Side-chain substitutions in a minibinder against a bacterial protein

The target was a bacterial carboxymuconolactone decarboxylase-like domain-containing protein: MTLDRRTIIAGAATLPLATEGQARAPEDRYARGLAQLEKVSGPHGEAVIQSLNDIAPDLGRYIVEFAYGDVFARPGLDLKTREIATVAALTAMGNARPQLKVHMKAAMRVGVSPTELIETILQMIPYAGFPSALNAVAVAREVFAEP

The starting design was a 94-residue minibinder: DDDDDEASFLSFLAQLARLGRRAREKYPNASGKARNRWYKLLMYLVRNRENFPDNPAVIEEALKRIKEVAPEFGLSDEDLEELLSKFRAAVAAA

Co-folded model of the target and the binder:
Amino acid sequence: MTLDRRTIIAGAATLPLATEGQARAPEDRYARGLAQLEKVSGPHGEAVIQSLNDIAPDLGRYIVEFAYGDVFARPGLDLKTREIATVAALTAMGNARPQLKVHMKAAMRVGVSPTELIETILQMIPYAGFPSALNAVAVAREVFAEP
Amino acid sequence: DDDDDEASFLSFLAQLARLGRRAREKYPNASGKARNRWYKLLMYLVRNRENFPDNPAVIEEALKRIKEVAPEFGLSDEDLEELLSKFRAAVAAA
């Protein structure tokens, strides 16, 4: 086992930044992913993973480990910026309304304002067109109406 | 310090997650309810991470929940007590 406990980081001796690419054991990724999921999405993200355990538990594990443990946990963008990018991508795809709703809530949890969410949607019109933007506004309306 | 406390907690969480994975490999037909019980335990621990050092009652509730899920792990009584001791150590103030 390598000496490197990155910096999530980790109660072991760690190597300099140049070795940050060493793979961690899968369950370290899972534990890191759970912590990141709670930070970013909280109960709404938890509910998504919970909903998968009776039909597709491995999909839930992939989301926790890869999306949250490997990607969202990277230090290169702060969580607010990551959620703006996520909302933009889901808006542009136009076919992921439940996930767009979860991520709009997550975005607000990490500091994205309602105004910034609308600006993010509008920014996608040149690339994804009005129908995708209109669908995203409908999702934002639902998110803003909830307590 | 705070970084060492987070690393200890994540290490315990990883150990618990590994136990759950091994149990499910042993019992691959486990219901969605069983998977959710394990998952809910992990999320309870994560959500309450910051509360454990100052709240003995939250620690005791966590221990109770670990014990409730423990049958799925197939642990001996000795191994369960060791796991609970590791949890206490991982969340205790220095």
């Amino acid at each position: 086992m390598t000496l490197d406990r990155r910096t999530i980081i980790a109660g072991a001796a760690t190597l300099p930044l140049a070795t940050e690419g060493q793979a961690r054991a899968p369950e370290d990724r899972y534990a890191r992913g759970l912590a990141q999921l709670e930070k970013v999405s909280g109960p709404h993200g938890e509910a998504v993973i919970q909903s998968l355990n009776d039909i597709a538990p491995d999909l839930g594990r992939y989301i926790v480990e890869f999306a949250y443990g490997d990607v969202f946990a990277r230090p290169g963008l702060d969580l607010k910026t990551r959620e703006i990018a996520t909302v933009a991508a889901l808006t542009a795809m136009g076919n992921a309304r439940p996930q767009l709703k979860v991520h709009m809530k997550a975005a607000m949890r990490v500091g994205v304002s309602p105004t910034e969410l609308i600006e993010t949607i509008l920014q996608m019109i040149p690339y994804a067109g009005f129908p995708s933007a209109l669908n995203a506004v409908a999702v934002a309306r639902e998110v803003f109406a909830e307590p | 310090d705070d970084d060492d406390d987070e690393a200890s907690f994540l290490s315990f969480l990883a150990q618990l997650a590994r136990l759950g994975r091994r149990a499910r490999e042993k019992y691959p037909n486990a219901s969605g309810k069983a998977r959710n019980r394990w998952y809910k335990l992990l999320m309870y621990l994560v959500r309450n991470r910051e509360n454990f050092p100052d709240n003995p009652a939250v620690i005791e509730e966590a221990l109770k929940r670990i014990k409730e899920v423990a049958p799925e792990f197939g642990l001996s009584d000795e191994d369960l007590e060791e796991l609970l001791s590791k949890f206490r150590a991982a969340v205790a103030a220095a």

The site was mostly helical. The target offered nonpolar surface at Tyr30, Ala31, Leu34, Leu37 and Ile49, along with polar Gln50 and Asn53 and acidic Glu27, Asp28, Glu38, Glu46 and Asp54. The binder met it with its first two helices. All structures here were computed, so every effect on binding is a prediction, not a measurement. Each variant was made from the running best, initially the starting design, and compared with it.

Upon V46Q, the complex was predicted to form far less readily. Val46, in the binder's second helix, had rested against the target's Leu34 and Glu38, and the variant could not be placed reliably. A longer, polar side chain probably suited the leucine surface poorly.

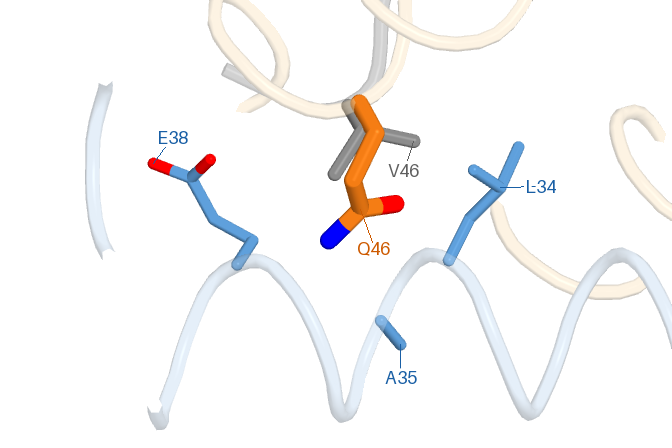
V46Q near target Leu34, Ala35 and Glu38, with the old side chain gray, the new one orange and target residues blue. Dashes in these pictures mark polar contacts in a single prediction; only those that persist from model to model count as bonds in the text.

A14G+G32A was a predicted gain for binding. In the first helix, Ala14 had leaned on the target's Asp28, whereas Gly14 only grazed Asp28 and Ala31. In the second, Ala32 settled against the target's Asp54, which glycine had scarcely reached. The binder shifted, and its Arg35 gained a hydrogen bond to the target's Asn53 backbone. Removing one methyl group and adding another may have improved the seating. This became the running best.

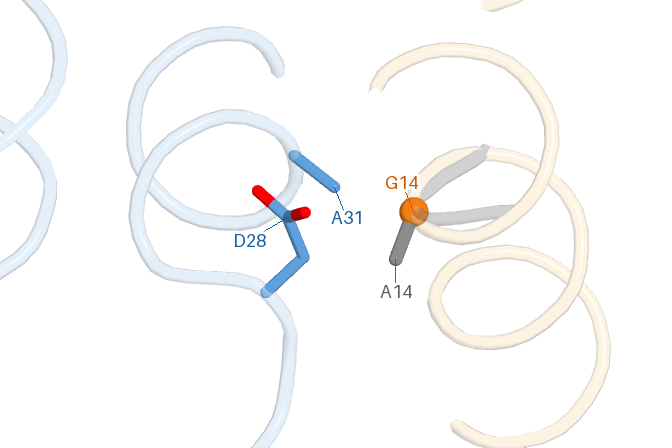
A14G near target Asp28 and Ala31, with the old binder overlaid on the new pose.

For the G14A+M43F variant, modeled binding deteriorated. The restored Ala14 met the target's Glu27, and Phe43, in the second helix, added Leu37 to methionine's contacts with Leu34 and Glu46. As the binder moved, its Asn36 traded packing on the target's Asn53 for contacts with Gln50, and its Arg18 and Tyr39 lost polar bonds. The added bulk may have displaced useful interactions.

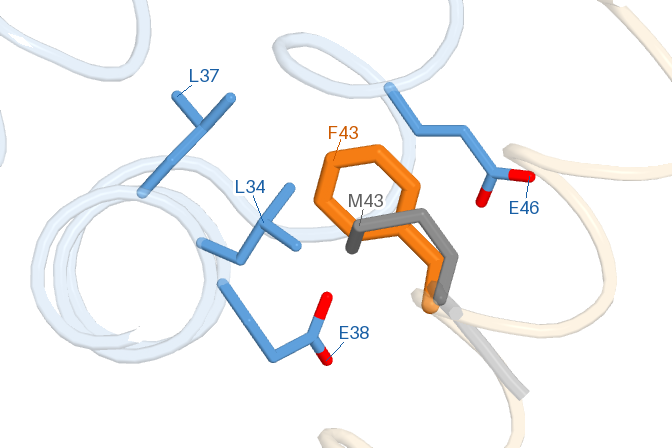
M43F beside target Leu34, Leu37, Glu38 and Glu46.

The M43F+R47Y variant, set against the running best, was a far weaker predicted binder. No dependable complex emerged. Binder Arg47, at the end of the second helix, had formed salt bridges with the target's Glu38 and Glu46. Tyrosine could not supply that charge, although Phe43 may have shared the blame.

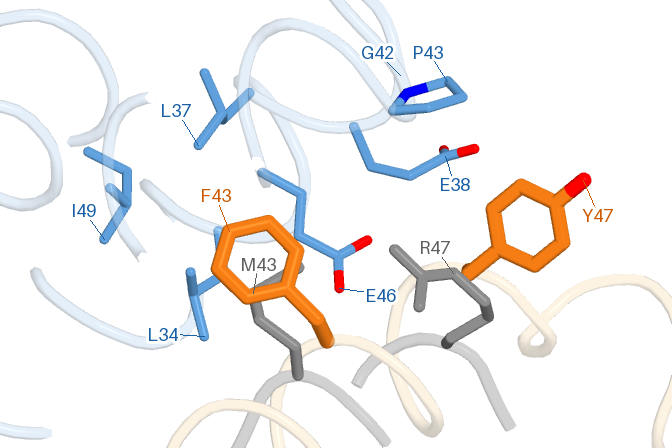
M43F+R47Y among target Leu34, Leu37, Glu38 and Glu46.

Upon Y39R, the modeled complex formed less readily. Tyr39, midway along the second helix, had lain against the target's Glu46, Ile49 and Gln50 and hydrogen-bonded to the Glu46 backbone. In a shifted pose, arginine made a salt bridge with Glu46 and retained Gln50, but lost Ile49 and the backbone bond. The charge pair apparently could not replace the ring's packing.

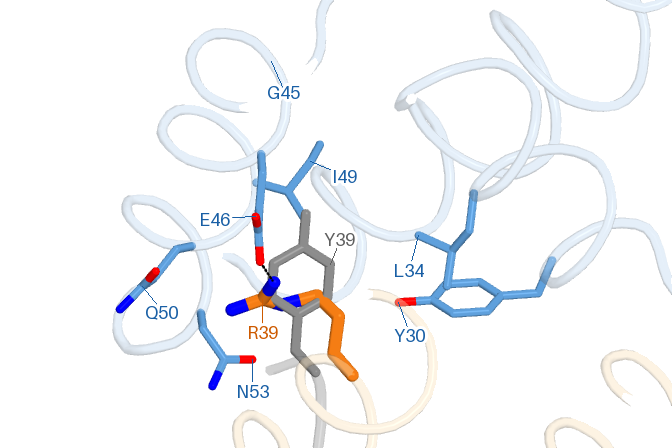
Y39R near target Glu46, Ile49 and Gln50.

R47I was a large predicted loss for binding, and left the binder's position uncertain. Here Arg47 was replaced alone. A short, branched hydrocarbon could not pair with the target's Glu38 and Glu46, suggesting that arginine's charge and reach mattered.

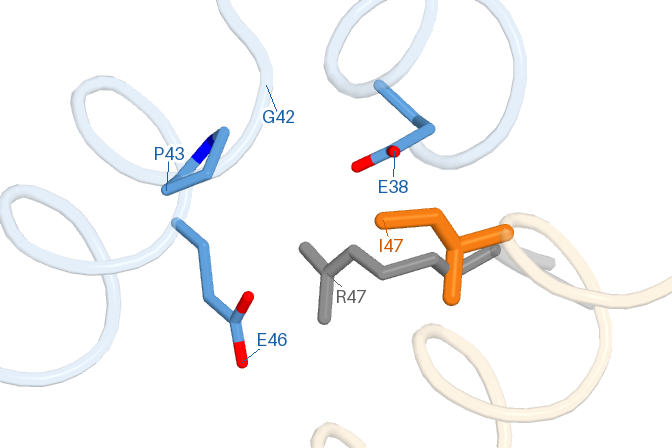
R47I near target Glu38 and Glu46, with the variant overlaid on the earlier pose.

For the G14I+R47K variant, computed binding deteriorated sharply, again without a trustworthy arrangement. Lysine kept the positive charge but lacked arginine's broad guanidinium group for engaging the target's glutamates. Isoleucine may also have crowded the target's Asp28 and Ala31, so lysine itself was not fairly tested.

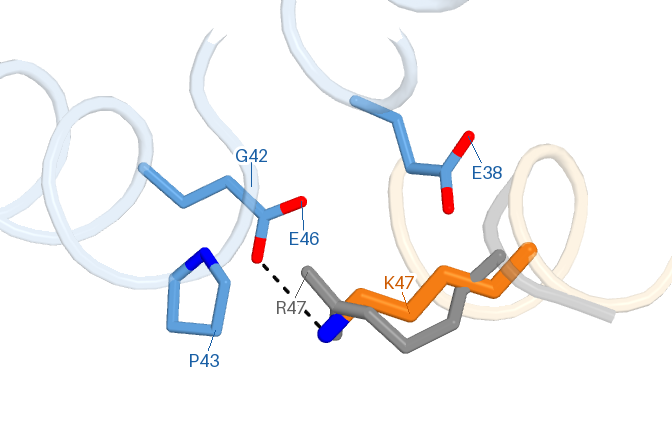
R47K near target Glu38 and Glu46.

The L16T+R18H variant was predicted to bind more strongly than the running best. Both positions lay in the first helix, where neither Leu16 nor Thr16 held a lasting target contact. Arg18 had formed a salt bridge with the target's Asp28, while His18 packed against and hydrogen-bonded to Glu27. The binder repositioned, bringing its Leu10, Arg21 and Asn36 to the target's Arg32, Glu27 and Gln50, respectively, although its Arg47 lost the Glu38 salt bridge. The new seating plausibly outweighed the losses, and both substitutions were carried forward.

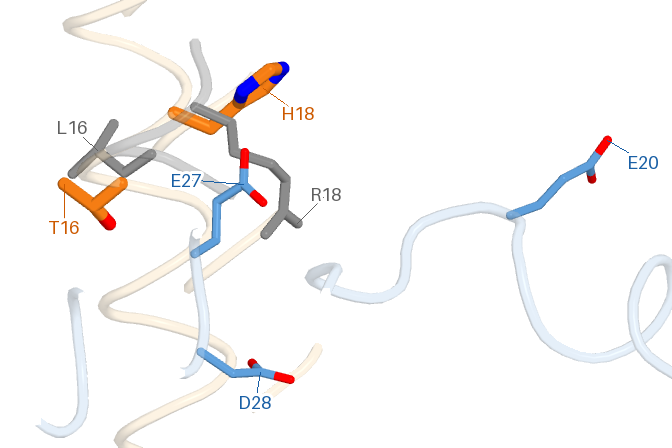
L16T+R18H with target Glu20, Glu27 and Asp28.

Upon Y39F, the complex was expected to form more readily. Phenylalanine kept tyrosine's packing against the target's Leu34, Glu46, Ile49 and Gln50, giving up the hydrogen bond to the Glu46 backbone. Binder Lys40 reached the target's Gln50 and Arg47 recovered its Glu38 salt bridge, while Arg21 lost its own with Glu27. Together with Y39R, this suggested that the ring mattered and the hydroxyl was dispensable. This became the running best.

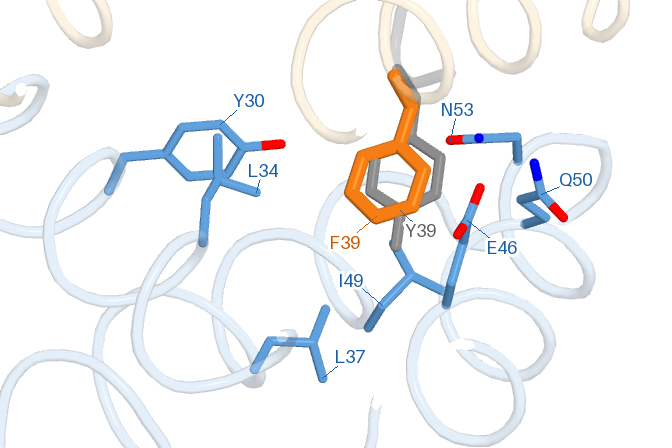
Y39F among target Leu34, Glu46, Ile49 and Gln50.

Q15R was a predicted loss for binding. Neither side chain at this first-helix position engaged the target consistently, so the contacts did not explain the result.

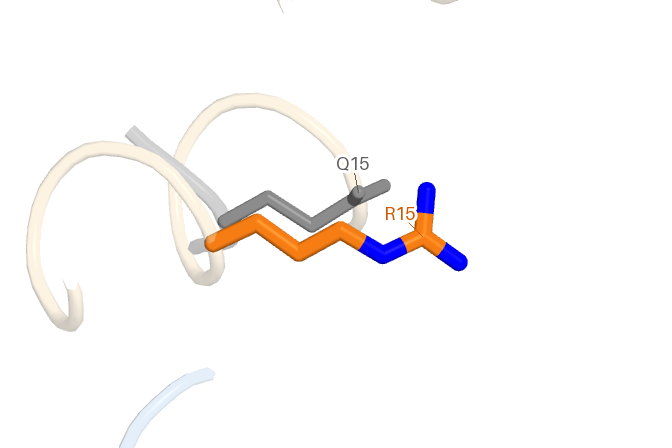
Q15R, with no target residue close enough to draw.

For the L42H variant, predicted binding deteriorated greatly. Histidine, like leucine, touched the target's Leu34 from the second helix, but a polar ring was probably a poor partner for that hydrocarbon. Binder Lys40 also left the target's Gln50, and binder Arg24 came near the like-charged target Arg61.

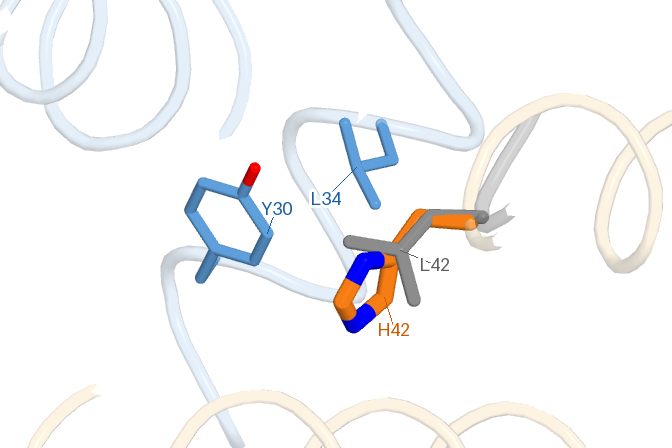
L42H beside target Tyr30 and Leu34.

The N36D+M43F variant was a much weaker modeled binder than the running best. In the second helix, Asp36 kept asparagine's hydrogen bond to the target's Asn53 but no longer packed against it or Gln50. Phe43 lacked methionine's contact with the target's Glu38, and binder Ala32 and Arg35 lost their packing too. Negative charge facing an acidic site, a rigid ring replacing flexible methionine, or both could have been responsible.

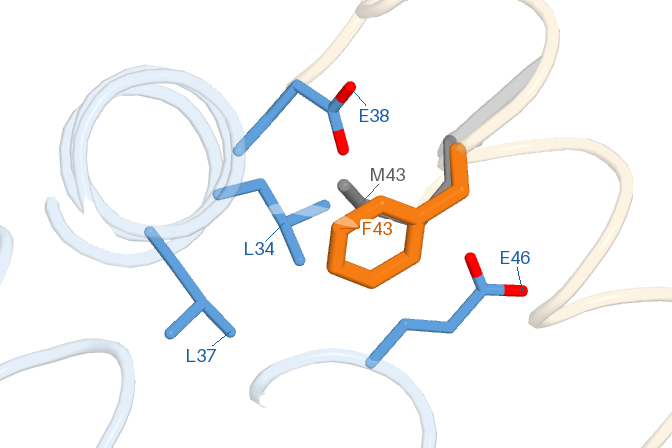
M43F beside target Leu34, Leu37, Glu38 and Glu46.

Upon W38H+A89E, the complex was predicted to form much less readily. Neither position, in the second and fourth helices respectively, made persistent target contact in the running best or the variant. The interface offered no explanation, though the binder's own fold may have suffered.

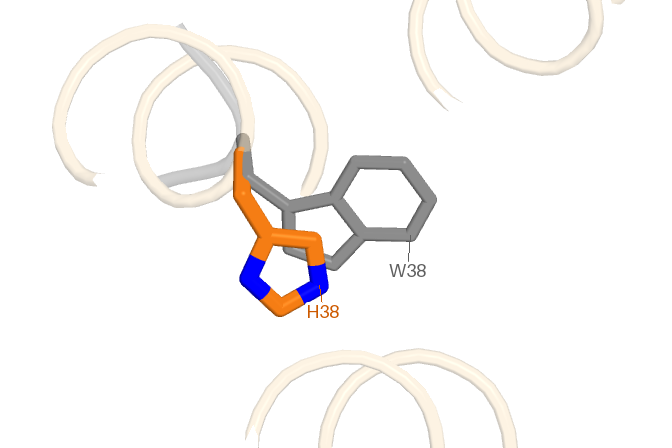
W38H, with no target residue near enough to show.

L13V+G14K was a large loss for computed binding. Leu13, in the first helix, had spanned the target's Ala31 and Leu34, but the shorter valine reached only Ala31. Lys14 lay against the target's Glu27 and Asp28 and formed a salt bridge with the latter. Binder Leu10 lost the target's Ala31, and Arg47 its Glu38 salt bridge. New charge pairs, including binder Arg21 with Glu27, apparently did not compensate.

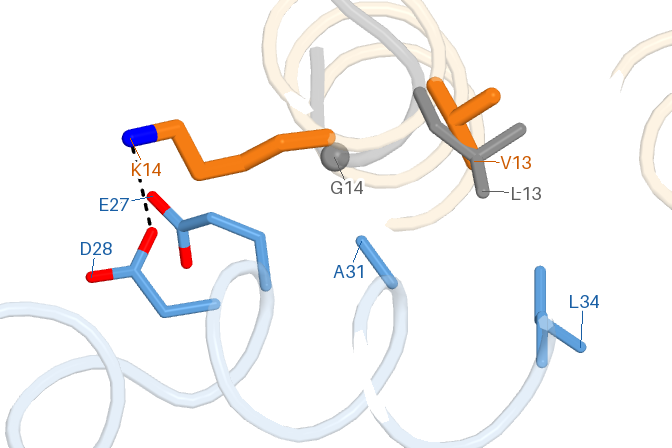
L13V+G14K near target Glu27, Asp28, Ala31 and Leu34.

For the A17L+A32N variant, expected binding fell steeply. Ala17, in the first helix, had fitted against the target's Tyr30, a contact leucine did not maintain. Asn32 still touched the target's Asp54, but binder Arg35 no longer packed against Asn53 and Pro57. One or both positions may have had room only for a small side chain.

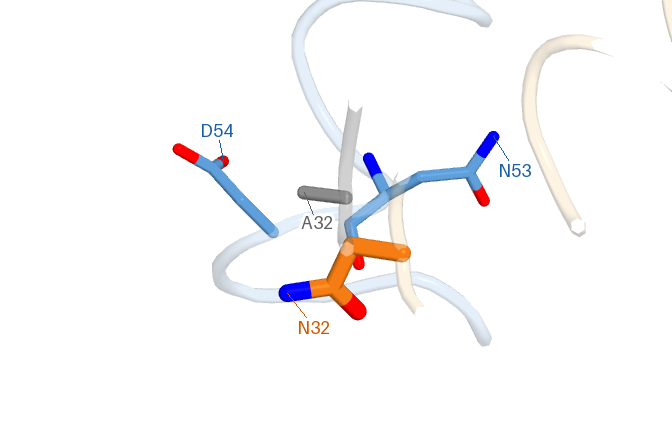
A32N beside target Asn53 and Asp54.

The L42V+R49V variant, set against the running best, was predicted to bind far more weakly and had no credible placement. Binder Leu42 had contacted the target's Leu34, while Arg49, in a loop, had only brushed Ala35. Valine may have been too short at position 42, though the loop substitution could also have contributed.

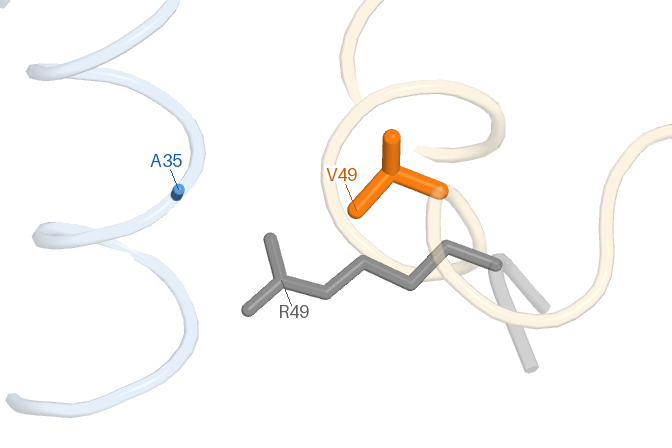
R49V near target Ala35, with the variant overlaid on the earlier pose.

Upon L13F+R21H, the modeled complex formed far less readily. Phe13 kept the target's Ala31 but lost Leu34, as valine had. His21, in the first helix, skimmed the target's Arg61, where arginine had held no regular contact. The binder shifted, its Leu10 left Ala31, and the salt bridge to the target's Glu38 passed from its Arg47 to Arg49. Leucine's shape may have suited position 13 better than either replacement.

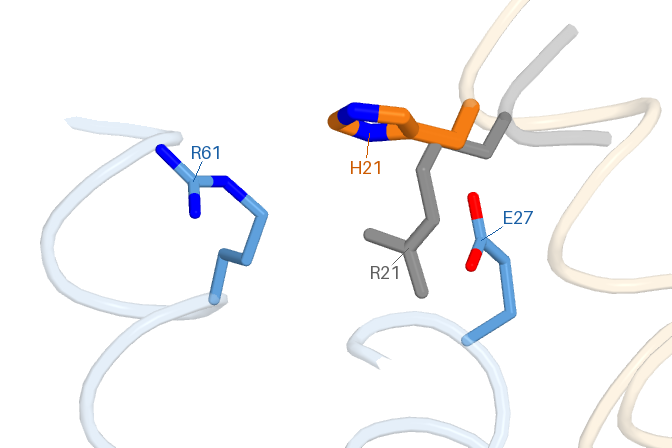
R21H with target Glu27 and Arg61, the old binder overlaid on the new pose.

L10V+G14Y was a large predicted loss for binding. Val10, in the first helix, gave up leucine's contacts with the target's Ala31 and Arg32, while Tyr14 pressed against Glu27. Binder Asn36 lost packing on the target's Asn53, and Arg47 its Glu38 salt bridge. Lost reach at position 10 or added bulk at 14 may have unsettled the interface.

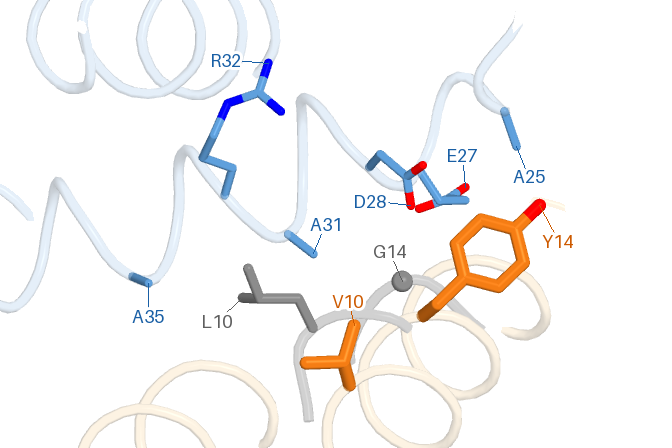
L10V+G14Y near target Glu27, Ala31 and Arg32.

The best design overall carried A14G+G32A+L16T+R18H+Y39F. It was predicted to bind far better than the start, with a confidently modeled interface: DDDDDEASFLSFLGQTAHLGRRAREKYPNASAKARNRWFKLLMYLVRNRENFPDNPAVIEEALKRIKEVAPEFGLSDEDLEELLSKFRAAVAAA

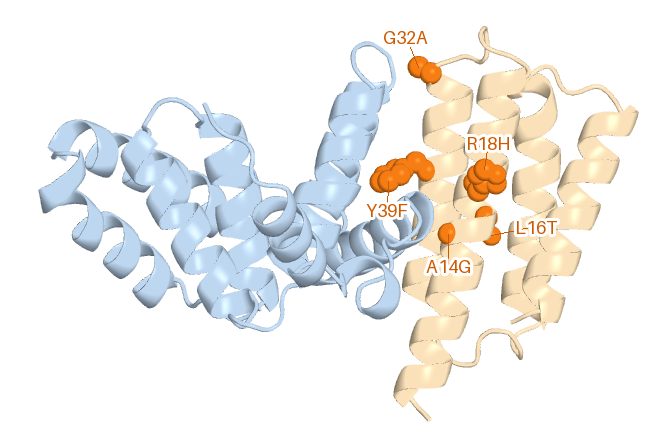
The final complex, with the target pale blue, the binder pale orange and side chains differing from the start as orange spheres.

For this target, the predictions favored nonpolar cover of Leu34 and its neighbors by binder Leu13, Phe39, Leu42, Met43 and Val46, extended by Leu10. They favored a ring without a hydroxyl at binder position 39, and arginine at 47 facing the target's Glu38 and Glu46. Binder Arg35, Asn36 and Lys40 served the target's stretch from Gln50 to Pro57. Small side chains appeared preferable at binder positions 14, 17 and 32, although these, like Thr16 and His18, were tested only in combinations.

The predictions argued against polar replacements at binder positions 42 and 46, against removing the charge at 47, and against trading ring packing for a salt bridge. With less certainty, they also disfavored phenylalanine at 43, aspartate at 36 and resizing the interface leucines. Even positions away from the target could not be assumed free to change.